Researcher: The site on the hydrogenase maturation factor HypA sets an exposed strand beside a helix, with greasy side chains among charged ones. How does a binder satisfy backbone, hydrocarbon and charge together? Ours is a 91-residue minibinder.

Target: MSIAQSLLKMSEEEISRQGCTRLEVVNVKYGALAGIVPESLQFCFETMIQGTPHEGARLELEELPLQLHCPFCGADFGGEGQDALIQPCPGCGEQFGHVVKQGRELYLNRLEAS

Starting binder: QNTYSILEFDEELGVYLAIIYDADGNILAAFALDDLSKYPNAADAEPYEDAGLVSRVIRDPETGKVTIEFPEFKSLEEQAEILDAVAEILQ

Structure prediction before any mutation:
């Protein structure tokens, strides 16, 4: 699908520039709000690399914590997963209007190849 | 001996791009630079810590294994645009 396809395409292009032909590890960082379903992404990636030189490569998915800012009292707070979005601000108790400082990211963090 | 190539301003990304090569001509690292006046002589720049690093390449001389490390990006789209811009300049 498009995220898994983009990850593989980008990874292949980057290792090719270094003279490599085989991915061994693709390490990805993503935020809780990036819309990633890890099990689905793992399955799609593994399916796409079957029968290619990259067969057996590991997709490592690392979730980044949610970092929030309360615009009412100025508190910075966070948590893991999407449930942190609805938690009350620890400074003032407001449950809504939190500004997302971190949690929407999705990027290749590290590649290992040969 | 590593070399530097400072690239033209990329208007789409709003940064200058710089490519670092090893002695064999392999890409060692790529940087996004916000202000070339900070790097009037690329040979004097510290390629890993003081520039806007796009990627860092580590080669194991015994096994030939390559590790590529990237800085944080906001999105896969942003990362792809920057990496594609670097690739286009290298053509």

Modeller: Every structure and binding effect here is a computed prediction, not a measurement. At the start, the binder's fifth strand pairs with the target's strand, Val66, Ile68 and Phe70 making backbone hydrogen bonds to target Ala113, Leu111 and Asn109. The binder's helix lies against target Met10 and Glu14. All edits are to the binder's reference, the best design so far.

Researcher: The first trial is Asn26→Gly with Pro71→Gly. Stronger or weaker binding?

Modeller: Stronger, by prediction, so this becomes the reference. Loop position 26 stays off the target, and 71 only grazes it. However, binder Phe70 gains packing on target Arg110, Asp84 gains a salt bridge to target Arg17, and Glu72 no longer sits near the like charge of target Glu105. A more flexible loop may let these neighbours settle, though neither edit is tested alone.

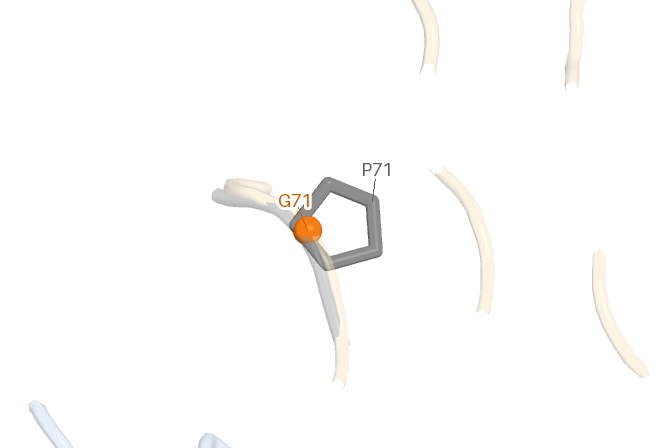
Pro71→Gly, with no target residue near enough to draw; in close-ups the old side chain is gray, the new one orange and the target's residues blue. Dashes in these pictures mark polar contacts in a single prediction; the discussion ignores those that don't recur across predictions.

Researcher: Evaluate Glu72→Ser with Leu76→Glu: better, worse or equivalent?

Modeller: A far worse predicted binder, with no reliable placement. In the reference, Glu72 rests on target Tyr107, while Leu76, in the helix, nestles among target Leu7, Met10, Leu106 and Tyr107. Burying a carboxylate in that greasy patch is the likelier cost.

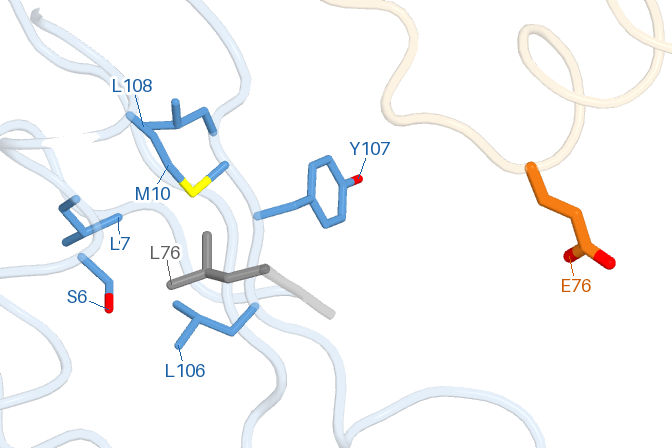
Leu76→Glu, laid onto the earlier pose, with target Leu7, Met10, Leu106 and Tyr107.

Researcher: Can I order Arg59→Asn with Ile68→Pro without losing binding?

Modeller: No, predicted binding drops steeply, and the pose is uncertain. Arg59, on the fourth strand, hydrogen-bonds to target Gln18, which asparagine may not reach. Ile68 packs against target Glu14, Ile15, Gln18 and Leu111. Proline has no backbone NH, so it probably also disrupts the strand pairing.

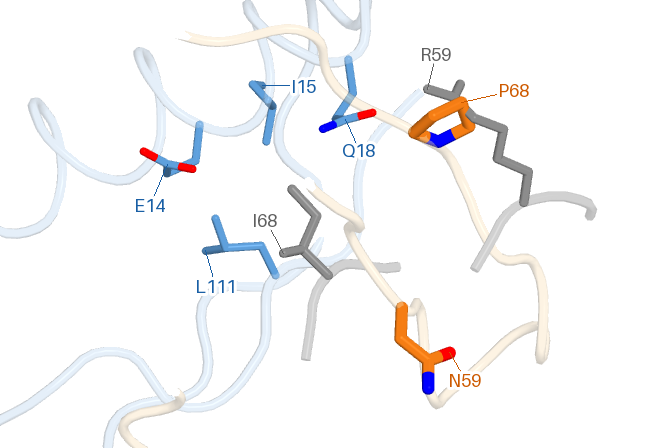
Ile68→Pro and Arg59→Asn, laid onto the earlier pose, with target Glu14, Ile15, Gln18 and Leu111.

Researcher: Which way do Lys65→Leu, Glu72→Ile, Gln79→Lys and Asp84→Ala shift affinity?

Modeller: Sharply downward in the prediction, with no dependable pose. Lys65 only brushes the target, and Glu72 leans on target Tyr107. Asp84 gives up its salt bridge. Gln79 packs on target Met10, Tyr107 and Leu108 and hydrogen-bonds to the Leu108 backbone, a snug setting that may suit an amide better than a charge. Blame can't be assigned among the four.

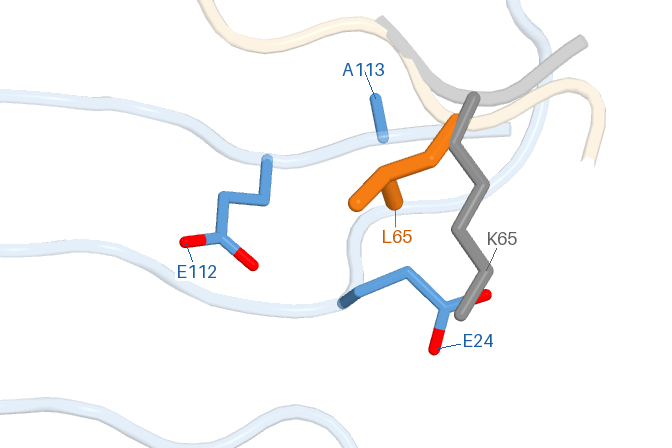
Lys65→Leu with target Glu24, Glu112 and Ala113.

Researcher: Ile68→Tyr, Leu76→Tyr, Gln79→Val and Leu83→Glu: stronger or weaker?

Modeller: Much weaker, as modelled, and no trustworthy complex emerges. The tyrosines may crowd spaces that fit aliphatic side chains, and valine lacks the Gln79 amide. Leu83 packs on target Glu14, so glutamate there could bring like charges together.

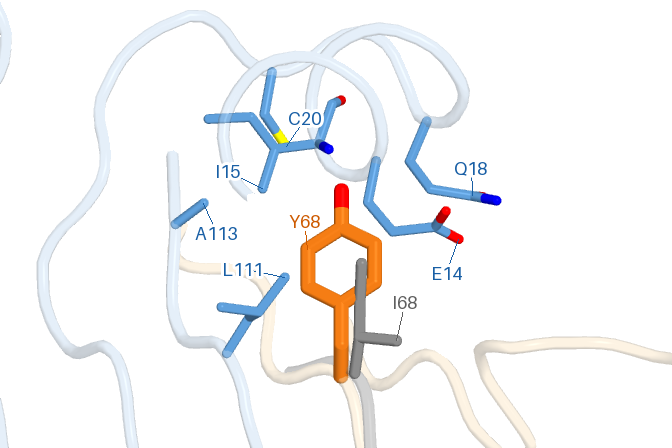
Ile68→Tyr with target Glu14, Ile15, Gln18 and Leu111.

Researcher: How do you rate Thr67→Ile with Ile82→Tyr?

Modeller: Equivalent in predicted binding, so the reference stays. On the pairing strand, isoleucine lies against target Arg110 just as threonine does, suggesting the hydroxyl is dispensable. Helix position 82 makes no lasting contact either way.

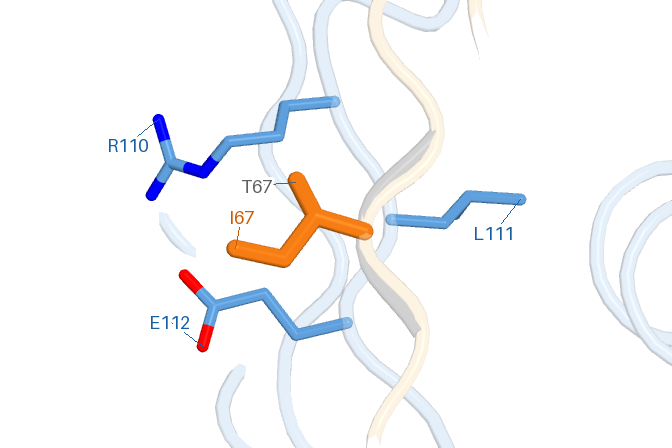
Thr67→Ile with target Arg110, Leu111 and Glu112.

Researcher: Can I order Thr67→Trp with Phe70→Met and keep binding?

Modeller: No, binding is expected to drop. Tryptophan packs on target Glu112 instead of Arg110. Met70 keeps the backbone bond and the contacts with target Glu14, Leu108, Asn109 and Leu111, but also loses Arg110. A flexible chain may fill this space less well than a flat ring, though either edit could be responsible.

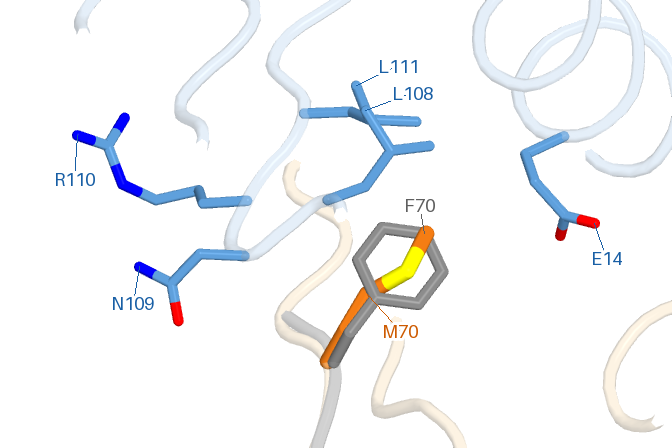
Phe70→Met with target Glu14, Leu108, Asn109, Arg110 and Leu111.

Researcher: Predict the direction for Glu69→Asp with Asp84→Glu.

Modeller: Neither; predicted affinity is about unchanged, and the edits are left behind. Strand position 69 skims target Asn109 and Arg110 in both forms. Glu84 loses the salt bridge to target Arg17 but also escapes target Glu13, so attraction and repulsion may cancel. Phe70 loses its Arg110 contact too, so that loss alone probably doesn't explain the previous trial.

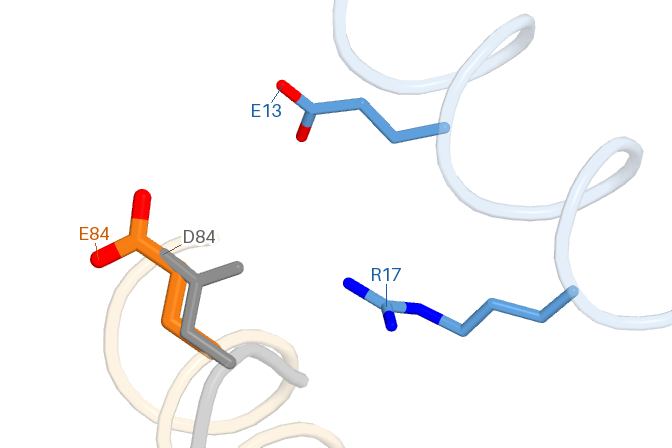
Asp84→Glu with target Glu13 and Arg17.

Researcher: Stronger or weaker for Leu36→Glu, Ser55→Ala, Lys74→Asp and Ile82→Tyr?

Modeller: Stronger, the prediction says, and all four enter the reference. The contacts don't explain it. Positions 36, 55 and 82 have no stable target contact, and loop position 74 only brushes target Arg104, Glu105 and Leu106. The one addition, binder Asp84 nearing target Glu14, looks unfavourable. The benefit might lie in the binder's own fold.

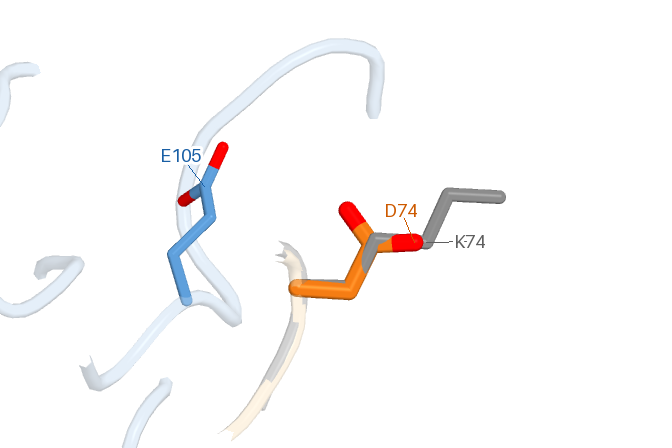
Lys74→Asp with target Glu105.

Researcher: Evaluate Glu69→Ile, Phe70→Tyr, Leu76→Trp and Ala80→Pro.

Modeller: A far worse binder by prediction, with no credible pose. Position 69 is peripheral, but Tyr70 adds a hydroxyl to a packed site and Trp76 adds considerable bulk. Ala80 sits against target Met10, and proline there could kink the binder's helix.

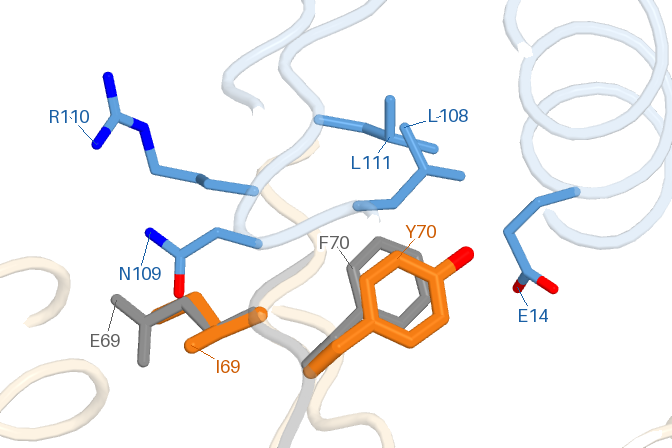
Phe70→Tyr and Glu69→Ile with target Glu14, Leu108, Asn109, Arg110 and Leu111.

Researcher: Can I safely order Phe70→Pro, Leu76→Phe, Asp84→Glu and Ala87→Thr?

Modeller: No, predicted binding falls a long way. Pro70 loses the backbone bond to target Asn109 and nearly all the ring's packing, making it the main suspect. Phe76 keeps leucine's contacts, and Glu84 again lets go of the target. Thr87 trades packing on target Arg17 for a hydrogen bond, and binder Ser75 gains a backbone bond to target Leu106. Meanwhile, binder Gln79, Ala80 and Leu83 each lose a packing contact.

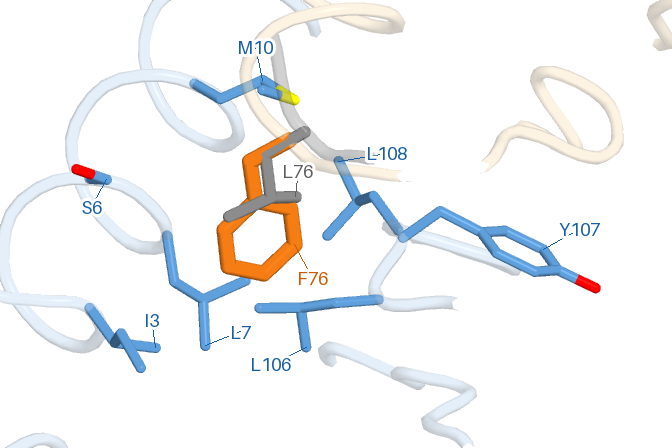
Leu76→Phe with target Leu7, Met10, Leu106 and Tyr107.

Researcher: Where does affinity go with Val66→Tyr, Phe70→Leu, Asp74→Gln and Leu76→Tyr?

Modeller: Far downward, as computed. Tyr66 keeps target Cys20 but loses Gln18, Leu70 packs only on target Leu108, and Tyr76 exchanges target Tyr107 for Ser6. Binder Arg59, Gln79 and Leu83 lose contacts too. The backbone bonds at 66, 70 and 76 survive, and Gln74 adds one to target Leu106, which suggests that pairing cannot make up for poor side-chain fit.

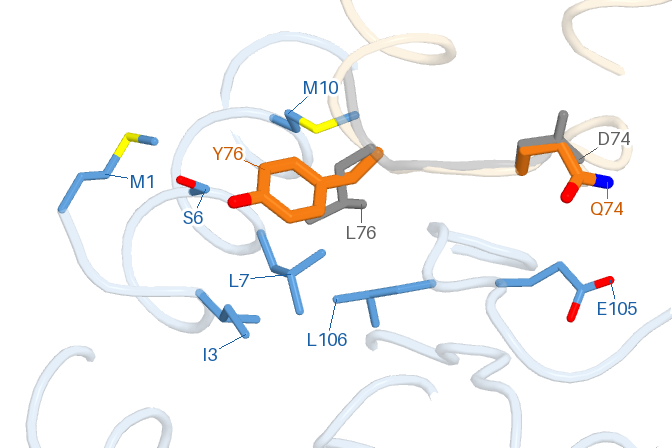
Leu76→Tyr and Asp74→Gln with target Ser6, Leu7, Met10, Glu105 and Leu106.

Researcher: Glu81→Leu with Ala85→Ser: stronger or weaker?

Modeller: Weaker in the prediction. Neither helix position holds a target contact before or after, so the interface offers no explanation. Serine favours helices less than alanine does, which might matter.

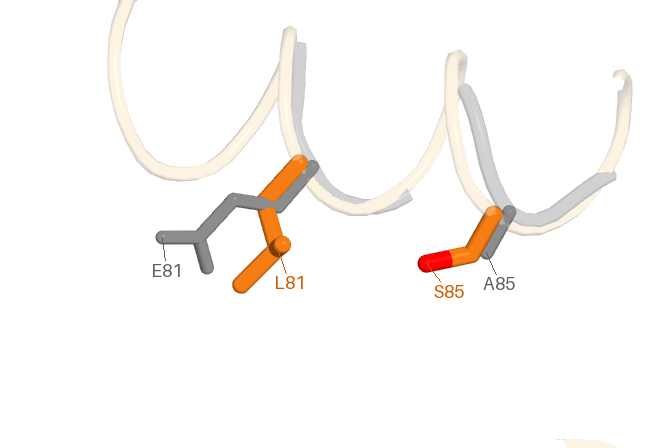
Glu81→Leu and Ala85→Ser, with no target residue near enough to draw.

Researcher: Better, worse or equivalent for Arg59→Pro, Ser75→Ala, Gln79→Leu and Ala80→Thr?

Modeller: Far worse, as modelled, and the binder can't be placed with confidence. Loop residue Ser75 hardly meets the target. But Pro59 and Leu79 cannot make the side-chain hydrogen bonds to target Gln18 and Leu108, and branched Thr80 may crowd target Met10.

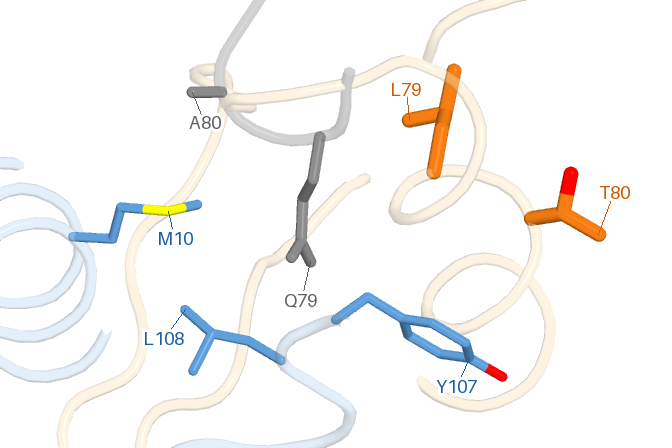
Gln79→Leu and Ala80→Thr, laid onto the earlier pose, with target Met10, Tyr107 and Leu108.

Researcher: Can I order Glu62→Asp with Ala85→Ser without worry?

Modeller: No, binding is predicted to drop. Loop position 62 and helix position 85 both stay clear of the target, and binder Asp84 merely moves away from target Glu14. Ala85→Ser now appears in two weaker variants, which implicates it without isolating it.

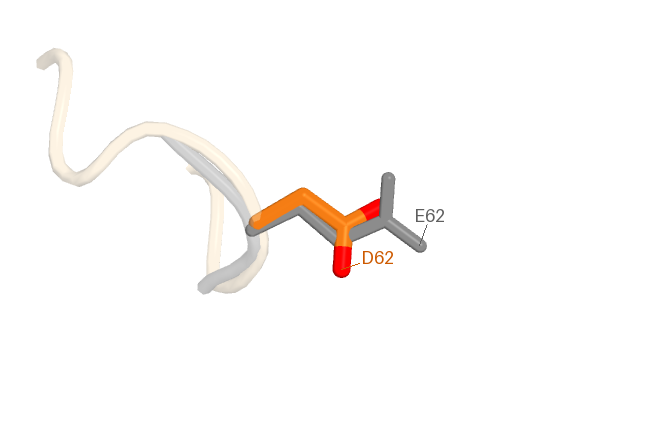
Glu62→Asp, with no target residue near enough to draw.

Researcher: Predict the shift for Ser37→Asp with Arg59→Phe.

Modeller: Downward; affinity is expected to fall. Loop position 37 stays off the target. Phe59 loses the hydrogen bond to target Gln18 and gains nothing in return, the likeliest cause.

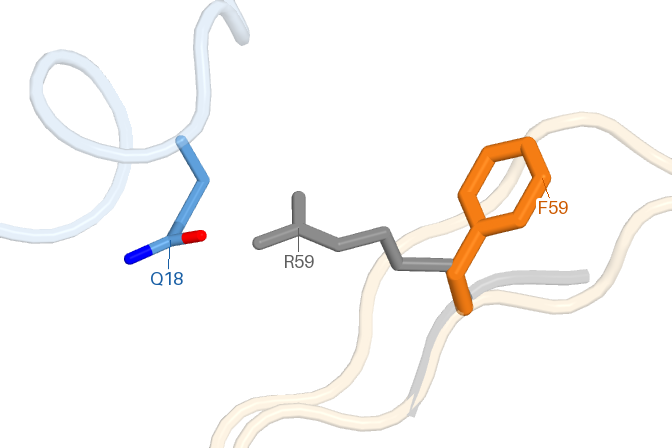
Arg59→Phe with target Gln18.

Researcher: Stronger or weaker with Lys65→Glu and Glu72→Met?

Modeller: Neither; predicted binding is about equal, so the reference stands. Position 65 only skims the target near Ala113 with either charge. Methionine rests on target Tyr107 as glutamate does, so that contact seems to need no charge.

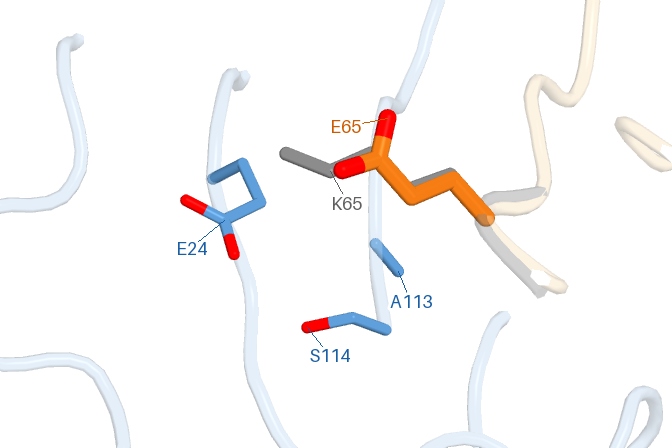
Lys65→Glu with target Glu24, Ala113 and Ser114.

Researcher: Evaluate Asp84→Ser with Ala87→Tyr.

Modeller: Equivalent by prediction, and not carried forward. Ser84 sheds the salt bridge to target Arg17 along with the nearby like charges of target Glu13 and Glu14. Tyr87 still packs on Arg17 and adds a hydrogen bond to target Gln18, with no net benefit.

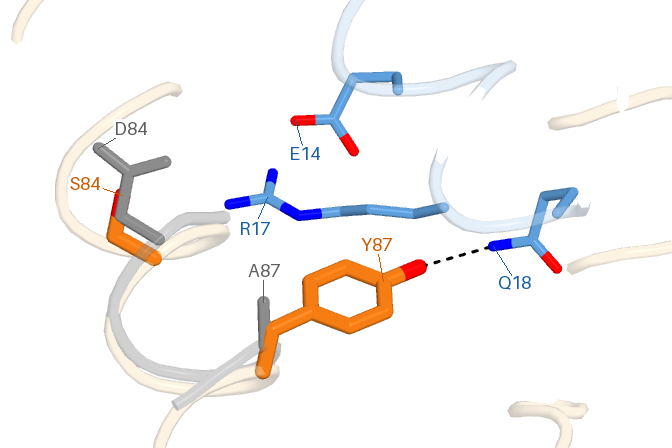
Ala87→Tyr and Asp84→Ser with target Glu14, Arg17 and Gln18.

Researcher: Which design comes out best, and what does this target want?

Modeller: The one carrying Asn26→Gly, Leu36→Glu, Ser55→Ala, Pro71→Gly, Lys74→Asp and Ile82→Tyr. It is predicted to bind far better than the start, with a confident interface.

Final binder: QNTYSILEFDEELGVYLAIIYDADGGILAAFALDDESKYPNAADAEPYEDAGLVARVIRDPETGKVTIEFGEFDSLEEQAEYLDAVAEILQ

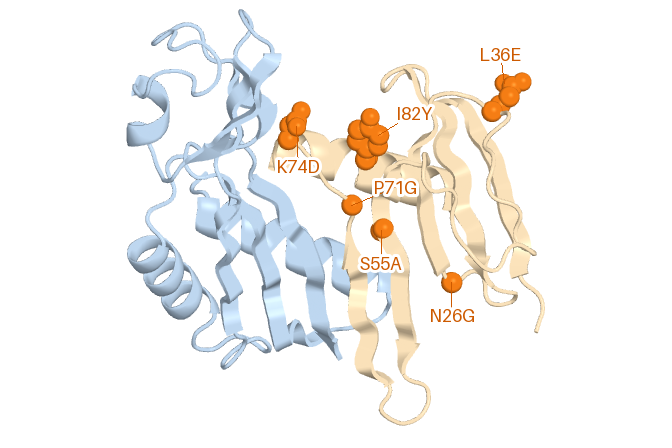
The final complex, target pale blue and binder pale orange, with side chains that differ from the start as orange spheres.

Modeller: The predictions favour keeping the core contacts, since both gains come from edits at or beyond the interface's edge. On the binder's pairing strand, that means aliphatic Val66 and Ile68 and aromatic Phe70. On its helix, it means Leu76 in the target's greasy patch, the Gln79 amide for the target Leu108 backbone, small Ala80 against target Met10, and nonpolar Leu83. Arg59 supplies a long hydrogen-bond donor for target Gln18. Binder positions 65, 69, 72, 84 and 87 look more tolerant, and 67 accepts isoleucine.

Because the edits come in groups, these preferences are inferences. The predictions argue against proline in the strands or mid-helix, charge at 76 or 79, bigger rings in the fitted spaces, and probably serine at 85.